# Side-chain swaps in a nanobody against a DUF488 domain-containing protein

The target is a DUF488 domain-containing protein.

Target sequence: MVRIKRMYDPPEPGDGRRLLTDRLWPRGMTKEAARIDDWIKELAPSTELRTWFGHDPARWDEFKARYKEELQAKADLLAKLRAEAKKGTITLLFAARDTEHNNAVVLKEMLE

Starting nanobody, numbered sequentially along the chain: EVQLVESGGGLVQAGGSLRLSCVASGIDIEGEFLAWYRQPPGNERDWVATIEDDETYYADSVKGRFTVSRDNAKNTLYLQMNSLEPEDTATYYCWDDQEEIWGQGTLVTVSS

In silico complex, binder last:
Amino acid sequence: MVRIKRMYDPPEPGDGRRLLTDRLWPRGMTKEAARIDDWIKELAPSTELRTWFGHDPARWDEFKARYKEELQAKADLLAKLRAEAKKGTITLLFAARDTEHNNAVVLKEMLE
Amino acid sequence: EVQLVESGGGLVQAGGSLRLSCVASGIDIEGEFLAWYRQPPGNERDWVATIEDDETYYADSVKGRFTVSRDNAKNTLYLQMNSLEPEDTATYYCWDDQEEIWGQGTLVTVSS
Repeated sequence: MVRIKRMYDPPEPGDGRRLLTDRLWPRGMTKEAARIDDWIKELAPSTELRTWFGHDPARWDEFKARYKEELQAKADLLAKLRAEAKKGTITLLFAARDTEHNNAVVLKEMLE
Repeated sequence: EVQLVESGGGLVQAGGSLRLSCVASGIDIEGEFLAWYRQPPGNERDWVATIEDDETYYADSVKGRFTVSRDNAKNTLYLQMNSLEPEDTATYYCWDDQEEIWGQGTLVTVSS
């Protein structure tokens, strides 16, 4: 099962493996409080795509398409995560304030 | 209490130079994703330059003329603007990606 969660929300036992998929560490968060199992920077959108998107919901559909294109180069890593998600729960962590229009939402779509 | 305050704008003749500053308070900008945008009169806000870690990125219209940098000790982002053209006339904004905040802007007017 794949879940997504804001990094700033408290860890819960039901989170399973907790995976940070942002490129930068969330500001103000200690590694102890975060309790992540892995930090997978390679899955984050490129800096160019993040700059273009600018957290703008009007650009969401095109962001998803362009991010999925970038993720084609990461097929092996995505396949590994799909296999983990069949065996248990993985939770993709993100820092963005918009819980509906962020990179973790797209990753969840690709892993399910 | 997170704030970004831009300064250094003004009136300059074409071919001239200006350096803009963006002083951050309430956050540490070292290593972070920060950007400059500009809004020409009567137009939409356009991306100008981005810095993330030590990597810099520029819009095609400003490449070779503008340089983004940061001074971690002063917690300040800079935009060095050289060979200014009338088309560079705009209000310039500093952006912090993690907090998703803008500064109030500084006006640059380039006369012919």

Every structure and binding outcome here comes from computation rather than experiment.

## Design 1: E32D

With E32D, affinity for the target will probably decrease relative to the starting nanobody, which is the first template (the best design so far). Binder E32, in CDR1, lies against target R27 and forms a salt bridge with it. Aspartate keeps the charge on a shorter side chain, but the variant has no reliable modelled pose, so the cause of the loss is uncertain. The swap is dropped.

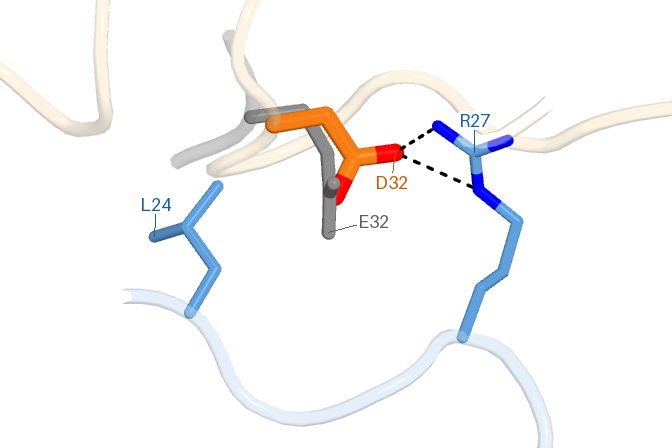
E32D near target L24 and R27, with the old side chain in gray, the new one in orange and target residues in blue. Dashes in these pictures mark polar contacts in a single prediction; the discussion ignores those that don't recur across predictions.

## Design 2: F33A

For F33A, the model expects binding to rise sharply. Binder F33, in CDR1, rests on the helical target residues T47, R50 and T51, whereas A33 only grazes target L24, R50 and T51.

Contacts shift elsewhere too. Binder Y37 and R45 gain backbone-mediated hydrogen bonds to target W52 and R59, respectively, and binder W47 moves from target T51 to E48. Binder D96 loses its salt bridge to target R27, and binder Q98 its hydrogen bond to that residue's backbone. The ring may have been too bulky to let the surrounding surface settle against the target. F33A enters the template.

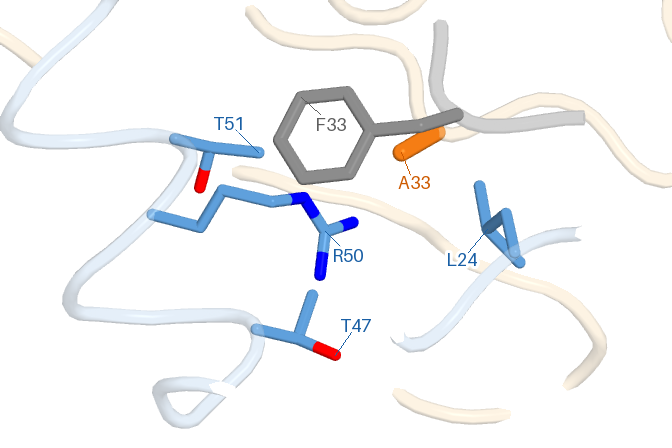
F33A with target L24, T47, R50 and T51.

## Design 3: E32D

On the F33A template, E32D may leave the binder about equally potent at binding the target. Binder E32 now makes only marginal contact with target R27. D32 forms a salt bridge there, while binder D97 loses a backbone hydrogen bond to target H55, and the two changes may offset each other. The contrast with design 1 suggests that this swap's effect depends on the neighbouring residue. The template is unchanged.

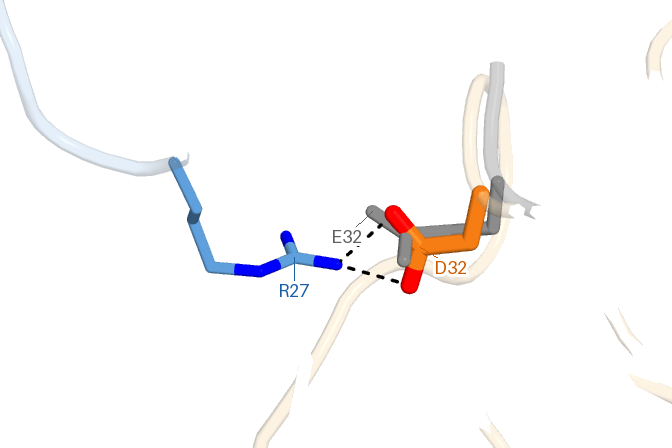
E32D beside target R27.

## Design 4: Y57H/E100M

Should the binder carry Y57H/E100M, its affinity is predicted to fall steeply. In the template, binder Y57 of CDR2 lies on target T47 and E48. Binder E100 of CDR3 contacts target H55 and R97 and hydrogen-bonds to the R97 backbone. Histidine offers a smaller ring, and methionine removes a negative charge near an arginine. The complex cannot be modelled with confidence, and the loss cannot be assigned to either swap. Neither is kept.

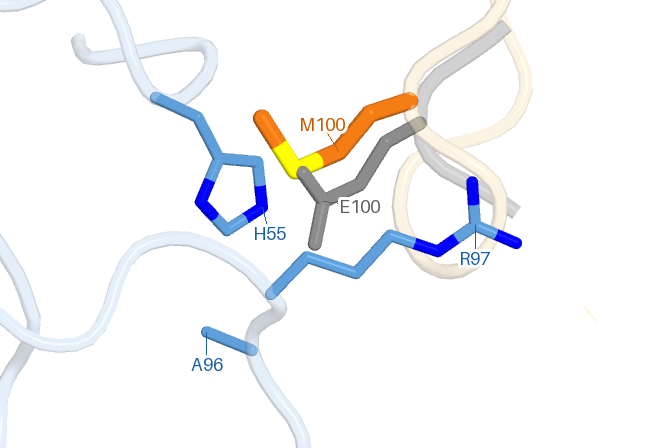
The E100M swap with target H55, A96 and R97.

## Design 5: A33L

With A33L, affinity will probably decrease. Leucine reaches target T47, in place of the light contacts made by binder A33. Much of the arrangement seen with F33 returns: binder W47 touches target T51, and binder D96 and Q98 regain their polar contacts with target R27. The hydrogen bonds from binder Y37 to target W52 and from binder R45 to target R59 disappear, as does the packing of binder W47 on target W52. Both larger side chains thus point to limited room at position 33, and alanine stays.

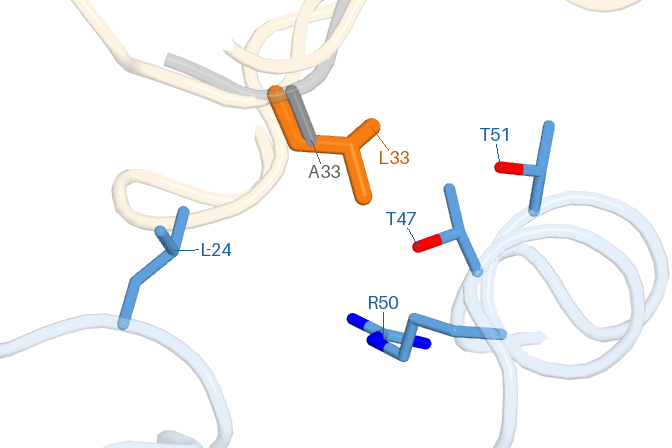
A33L with target L24, T47, R50 and T51.

## Design 6: Y57I

For Y57I, the model expects binding to fall substantially. Isoleucine touches the same target residues as tyrosine, T47 and E48. Elsewhere, binder W47 gains contact with target T51, and binder Y37 loses its hydrogen bond to the target W52 backbone. These modest changes do not explain so large a drop, although a flat ring may cover this helical surface better than a branched side chain. The template retains Y57.

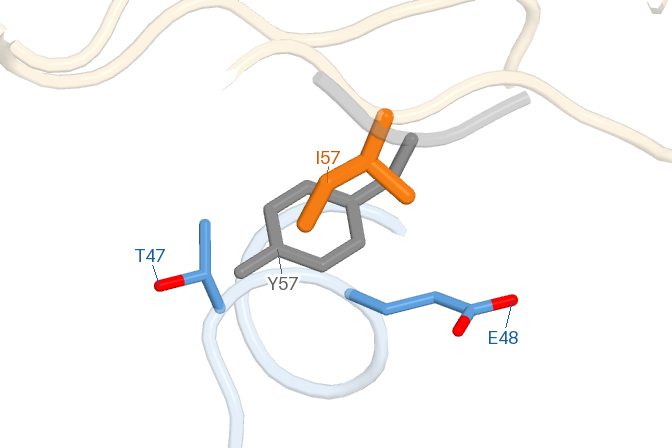
Y57I against target T47 and E48.

## Design 7: E32D/T50I

E32D/T50I is predicted to make the binder more potent than the template at binding the target. Binder D32 again turns a marginal contact with target R27 into a salt bridge. In CDR2, binder T50 touches and hydrogen-bonds to target T51. I50 gives up that bond but packs against both target T47 and T51, whose methyl groups suit a nonpolar partner.

Binder A33 and D97 also close onto target L24, and binder W47 onto target T51. The Y37 and R45 hydrogen bonds gained in design 2 are lost, along with contact between binder W95 and target G54, so these appear dispensable. Because E32D alone was neutral on this template, T50I probably contributes, either by itself or in concert with D32. Both swaps are carried forward.

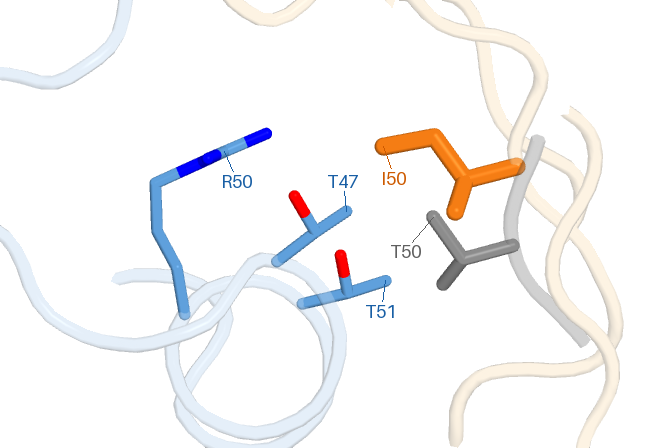
The T50I swap with target T47, R50 and T51.

## Design 8: D28W

Should the binder carry D28W, its affinity is expected to fall. Binder D28, in CDR1, scarcely reaches target R27, and the much larger tryptophan makes no more contact. Binder A33 meanwhile loses its packing on target L24, which suggests that the added bulk disturbs the loop without finding a partner. The swap is dropped.

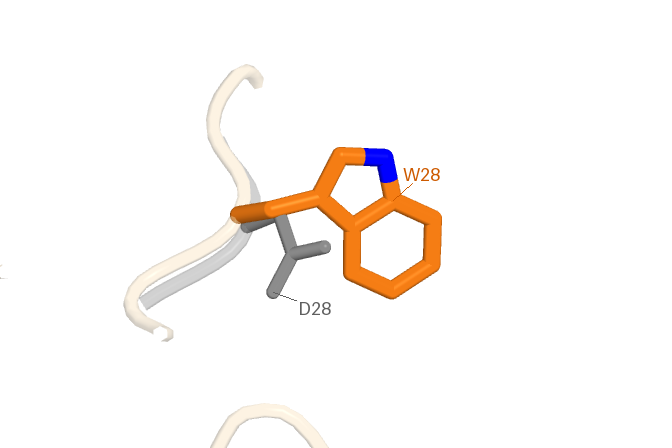
D28W, with no target residue close enough to be drawn.

## Design 9: D28T

With D28T, affinity will probably stay about the same. Like aspartate, threonine only brushes target R27, and no other contact changes. Position 28 appears to be peripheral, accepting a small polar residue with or without a charge. The template keeps D28.

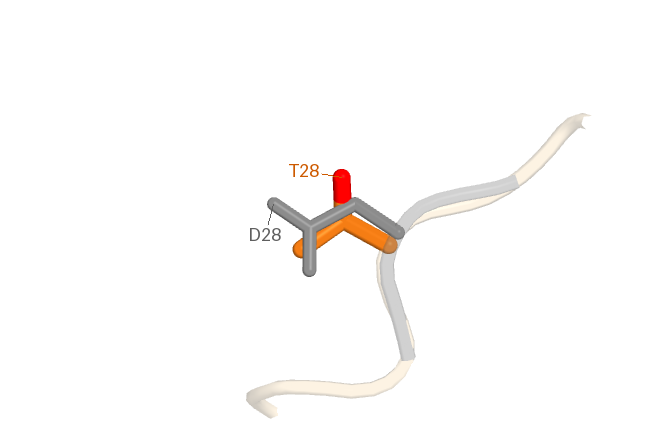
D28T, with no target residue within drawing range.

## Design 10: D32S

For D32S, the model expects binding to hold roughly level. Serine replaces the salt bridge to target R27 with a hydrogen bond, and binder D96 takes up a salt bridge to that arginine. Binder Y37 gains packing on target T51 and binder Q98 a hydrogen bond to the target W25 backbone, while binder D97 loses contact with target L24. A charge at position 32 seems optional, perhaps because nearby acids can compensate. D32 stays in the template.

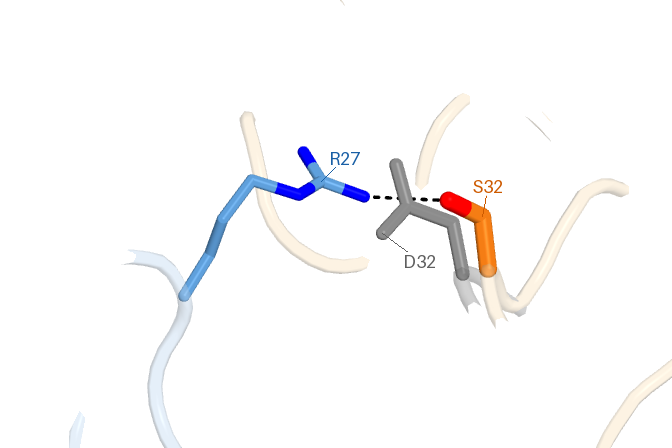
D32S beside target R27.

## Design 11: Q98V

Q98V may render the binder far less potent than the template at binding the target. Binder Q98, in CDR3, spans the target loop residues L24 and R27, but the shorter, branched valine reaches only R27. Binder A33 and D97 also lose their contacts with target L24. New packing of binder Y37 on target T51 and of binder E100 on target H55 apparently does not make up for this. Uncovering the hydrophobic leucine is a plausible cause, and Q98 is retained.

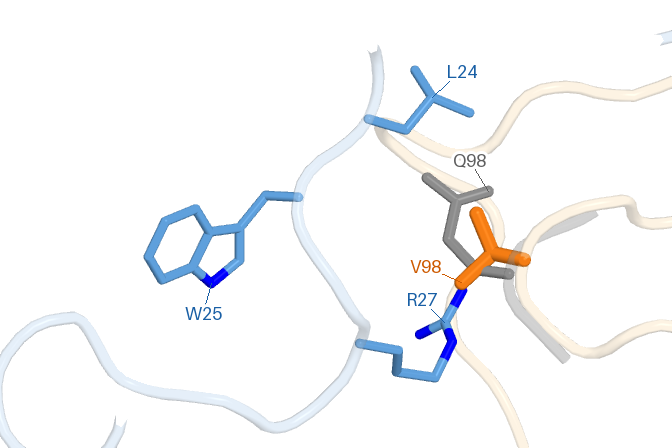
Q98V with target L24, W25 and R27.

## Design 12: E52D

Should the binder carry E52D, its predicted affinity falls sharply. Binder E52, in CDR2, forms salt bridges with target R23 and R50, hydrogen-bonds to target T47, and packs against target R23, L24 and T47. The aspartate variant yields no dependable pose. Since the charge is preserved, the likely problem is reach: a side chain shorter by one methylene may not engage both arginines. The swap is dropped.

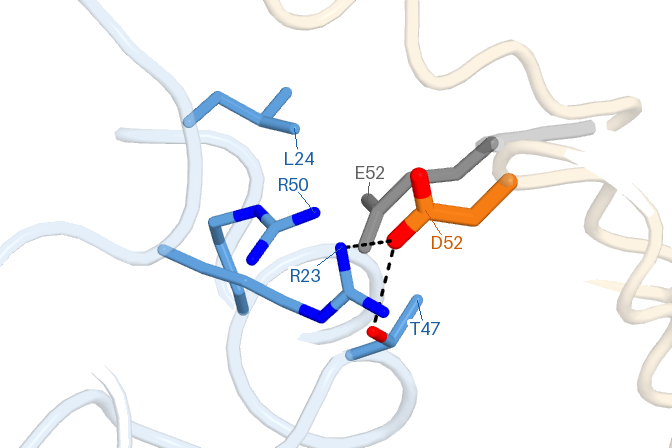
E52D with target R23, L24, T47 and R50.

## Design 13: A33F/E100T

With A33F/E100T, affinity will probably decrease greatly. In the template, binder A33 packs on target L24, and binder E100 lies against target R97 and hydrogen-bonds to its backbone. The model cannot place the variant with confidence. Restoring the bulky ring is a reasonable suspect given designs 2 and 5, but threonine also removes length and charge at position 100, and the two effects cannot be separated. Neither swap is kept.

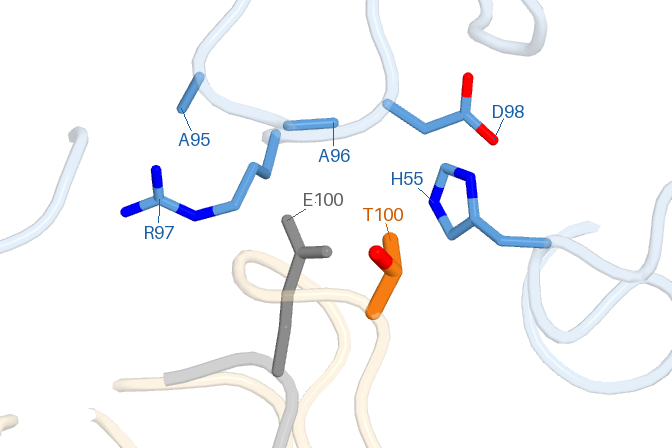
The E100T swap with target H55, A95, A96, R97 and D98.

## Design 14: E52K

For E52K, the model expects binding to fall steeply. Lysine puts a positive charge where binder E52 pairs with target R23 and R50, and no credible pose emerges. Repulsion from the arginines is a likely explanation. Together with E52D, this suggests that the site needs both the charge and the length of glutamate, which stays in the template.

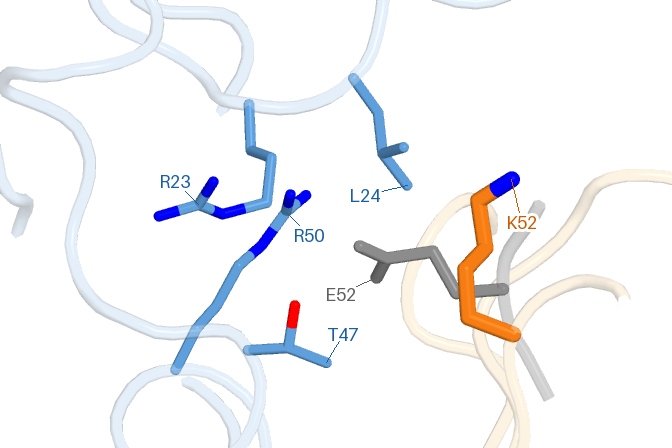
E52K with target R23, L24, T47 and R50.

## Design 15: D97E

D97E may make the binder more potent than the template at binding the target. Binder D97, in CDR3, packs on target L24, forms a salt bridge with target R50 and hydrogen-bonds to target H55. E97 does the same, so the contacts alone do not explain the gain. The longer side chain may reach these partners with less strain. D97E joins the template.

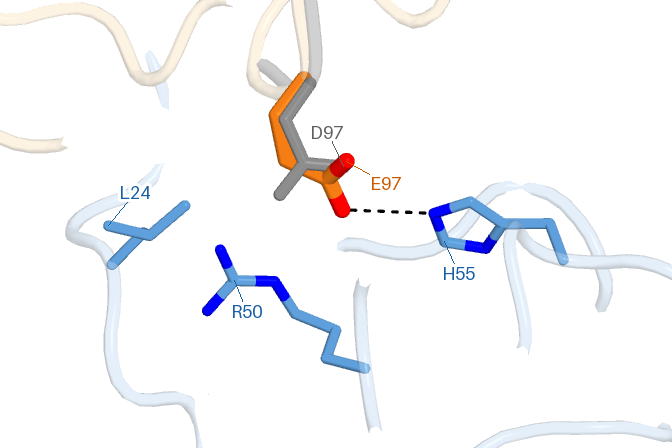
D97E with target L24, R50 and H55.

## Design 16: I50H/E97R

Should the binder carry I50H/E97R, its affinity is expected to fall sharply. Histidine puts a polar ring where binder I50 packs on target T47 and T51. Arginine reverses the charge of binder E97, which pairs with target R50 and also contacts target L24 and H55. The variant has no reliable pose. Charge repulsion and poorer packing are both plausible, but neither swap is tested alone. Both are dropped.

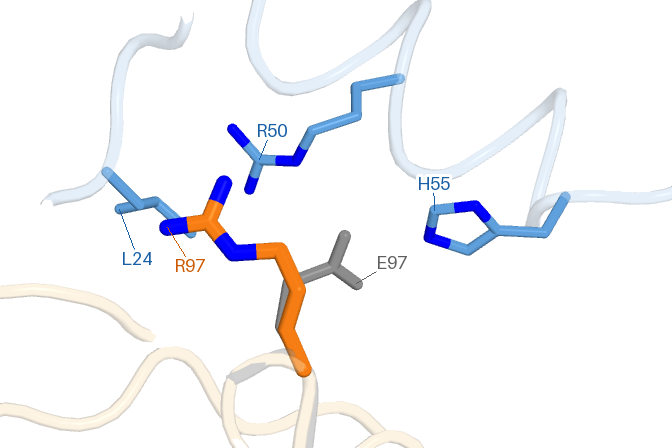
The E97R swap laid onto the template's pose, with target L24, R50 and H55.

## The resulting nanobody

The best design overall is design 15, which carries E32D/F33A/T50I/D97E. Its interface is modelled with confidence, and it is predicted to bind far better than the starting nanobody.

Final sequence: EVQLVESGGGLVQAGGSLRLSCVASGIDIEGDALAWYRQPPGNERDWVAIIEDDETYYADSVKGRFTVSRDNAKNTLYLQMNSLEPEDTATYYCWDEQEEIWGQGTLVTVSS

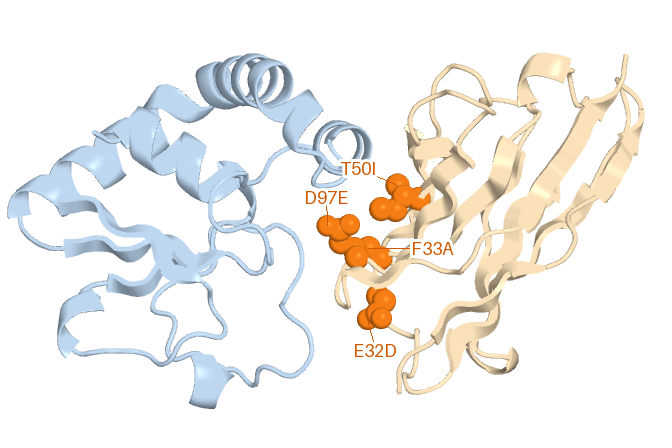
The final complex, with the target in pale blue, the binder in pale orange and the side chains that differ from the start as orange spheres.

## What the predictions favor against this target

The predictions favor acidic side chains of the right length facing the target's arginines. Binder E52 bridges target R23 and R50, and neither aspartate nor lysine can replace it. At binder position 97, glutamate is preferred over aspartate for the site formed by target L24, R50 and H55. Target R27 pairs with binder D32 and E99, although serine serves about equally well at position 32. Binder E100 contacts target R97, but it is only changed alongside other swaps, so its own importance is unresolved.

Between these charges, the model favors close packing. The helical target surface at T47, E48 and T51 takes the aromatic binder Y57 and the nonpolar I50, supported by framework Y37 and W47. Target L24 is covered by a small residue at binder position 33 and by the long side chains of binder E97 and Q98.

The predictions argue against bulk at binder positions 28 and 33, isoleucine at 57, valine at 98, and a shortened or positive side chain at 52. A positive charge at binder position 97 is also suspect, though it is seen only in a double swap.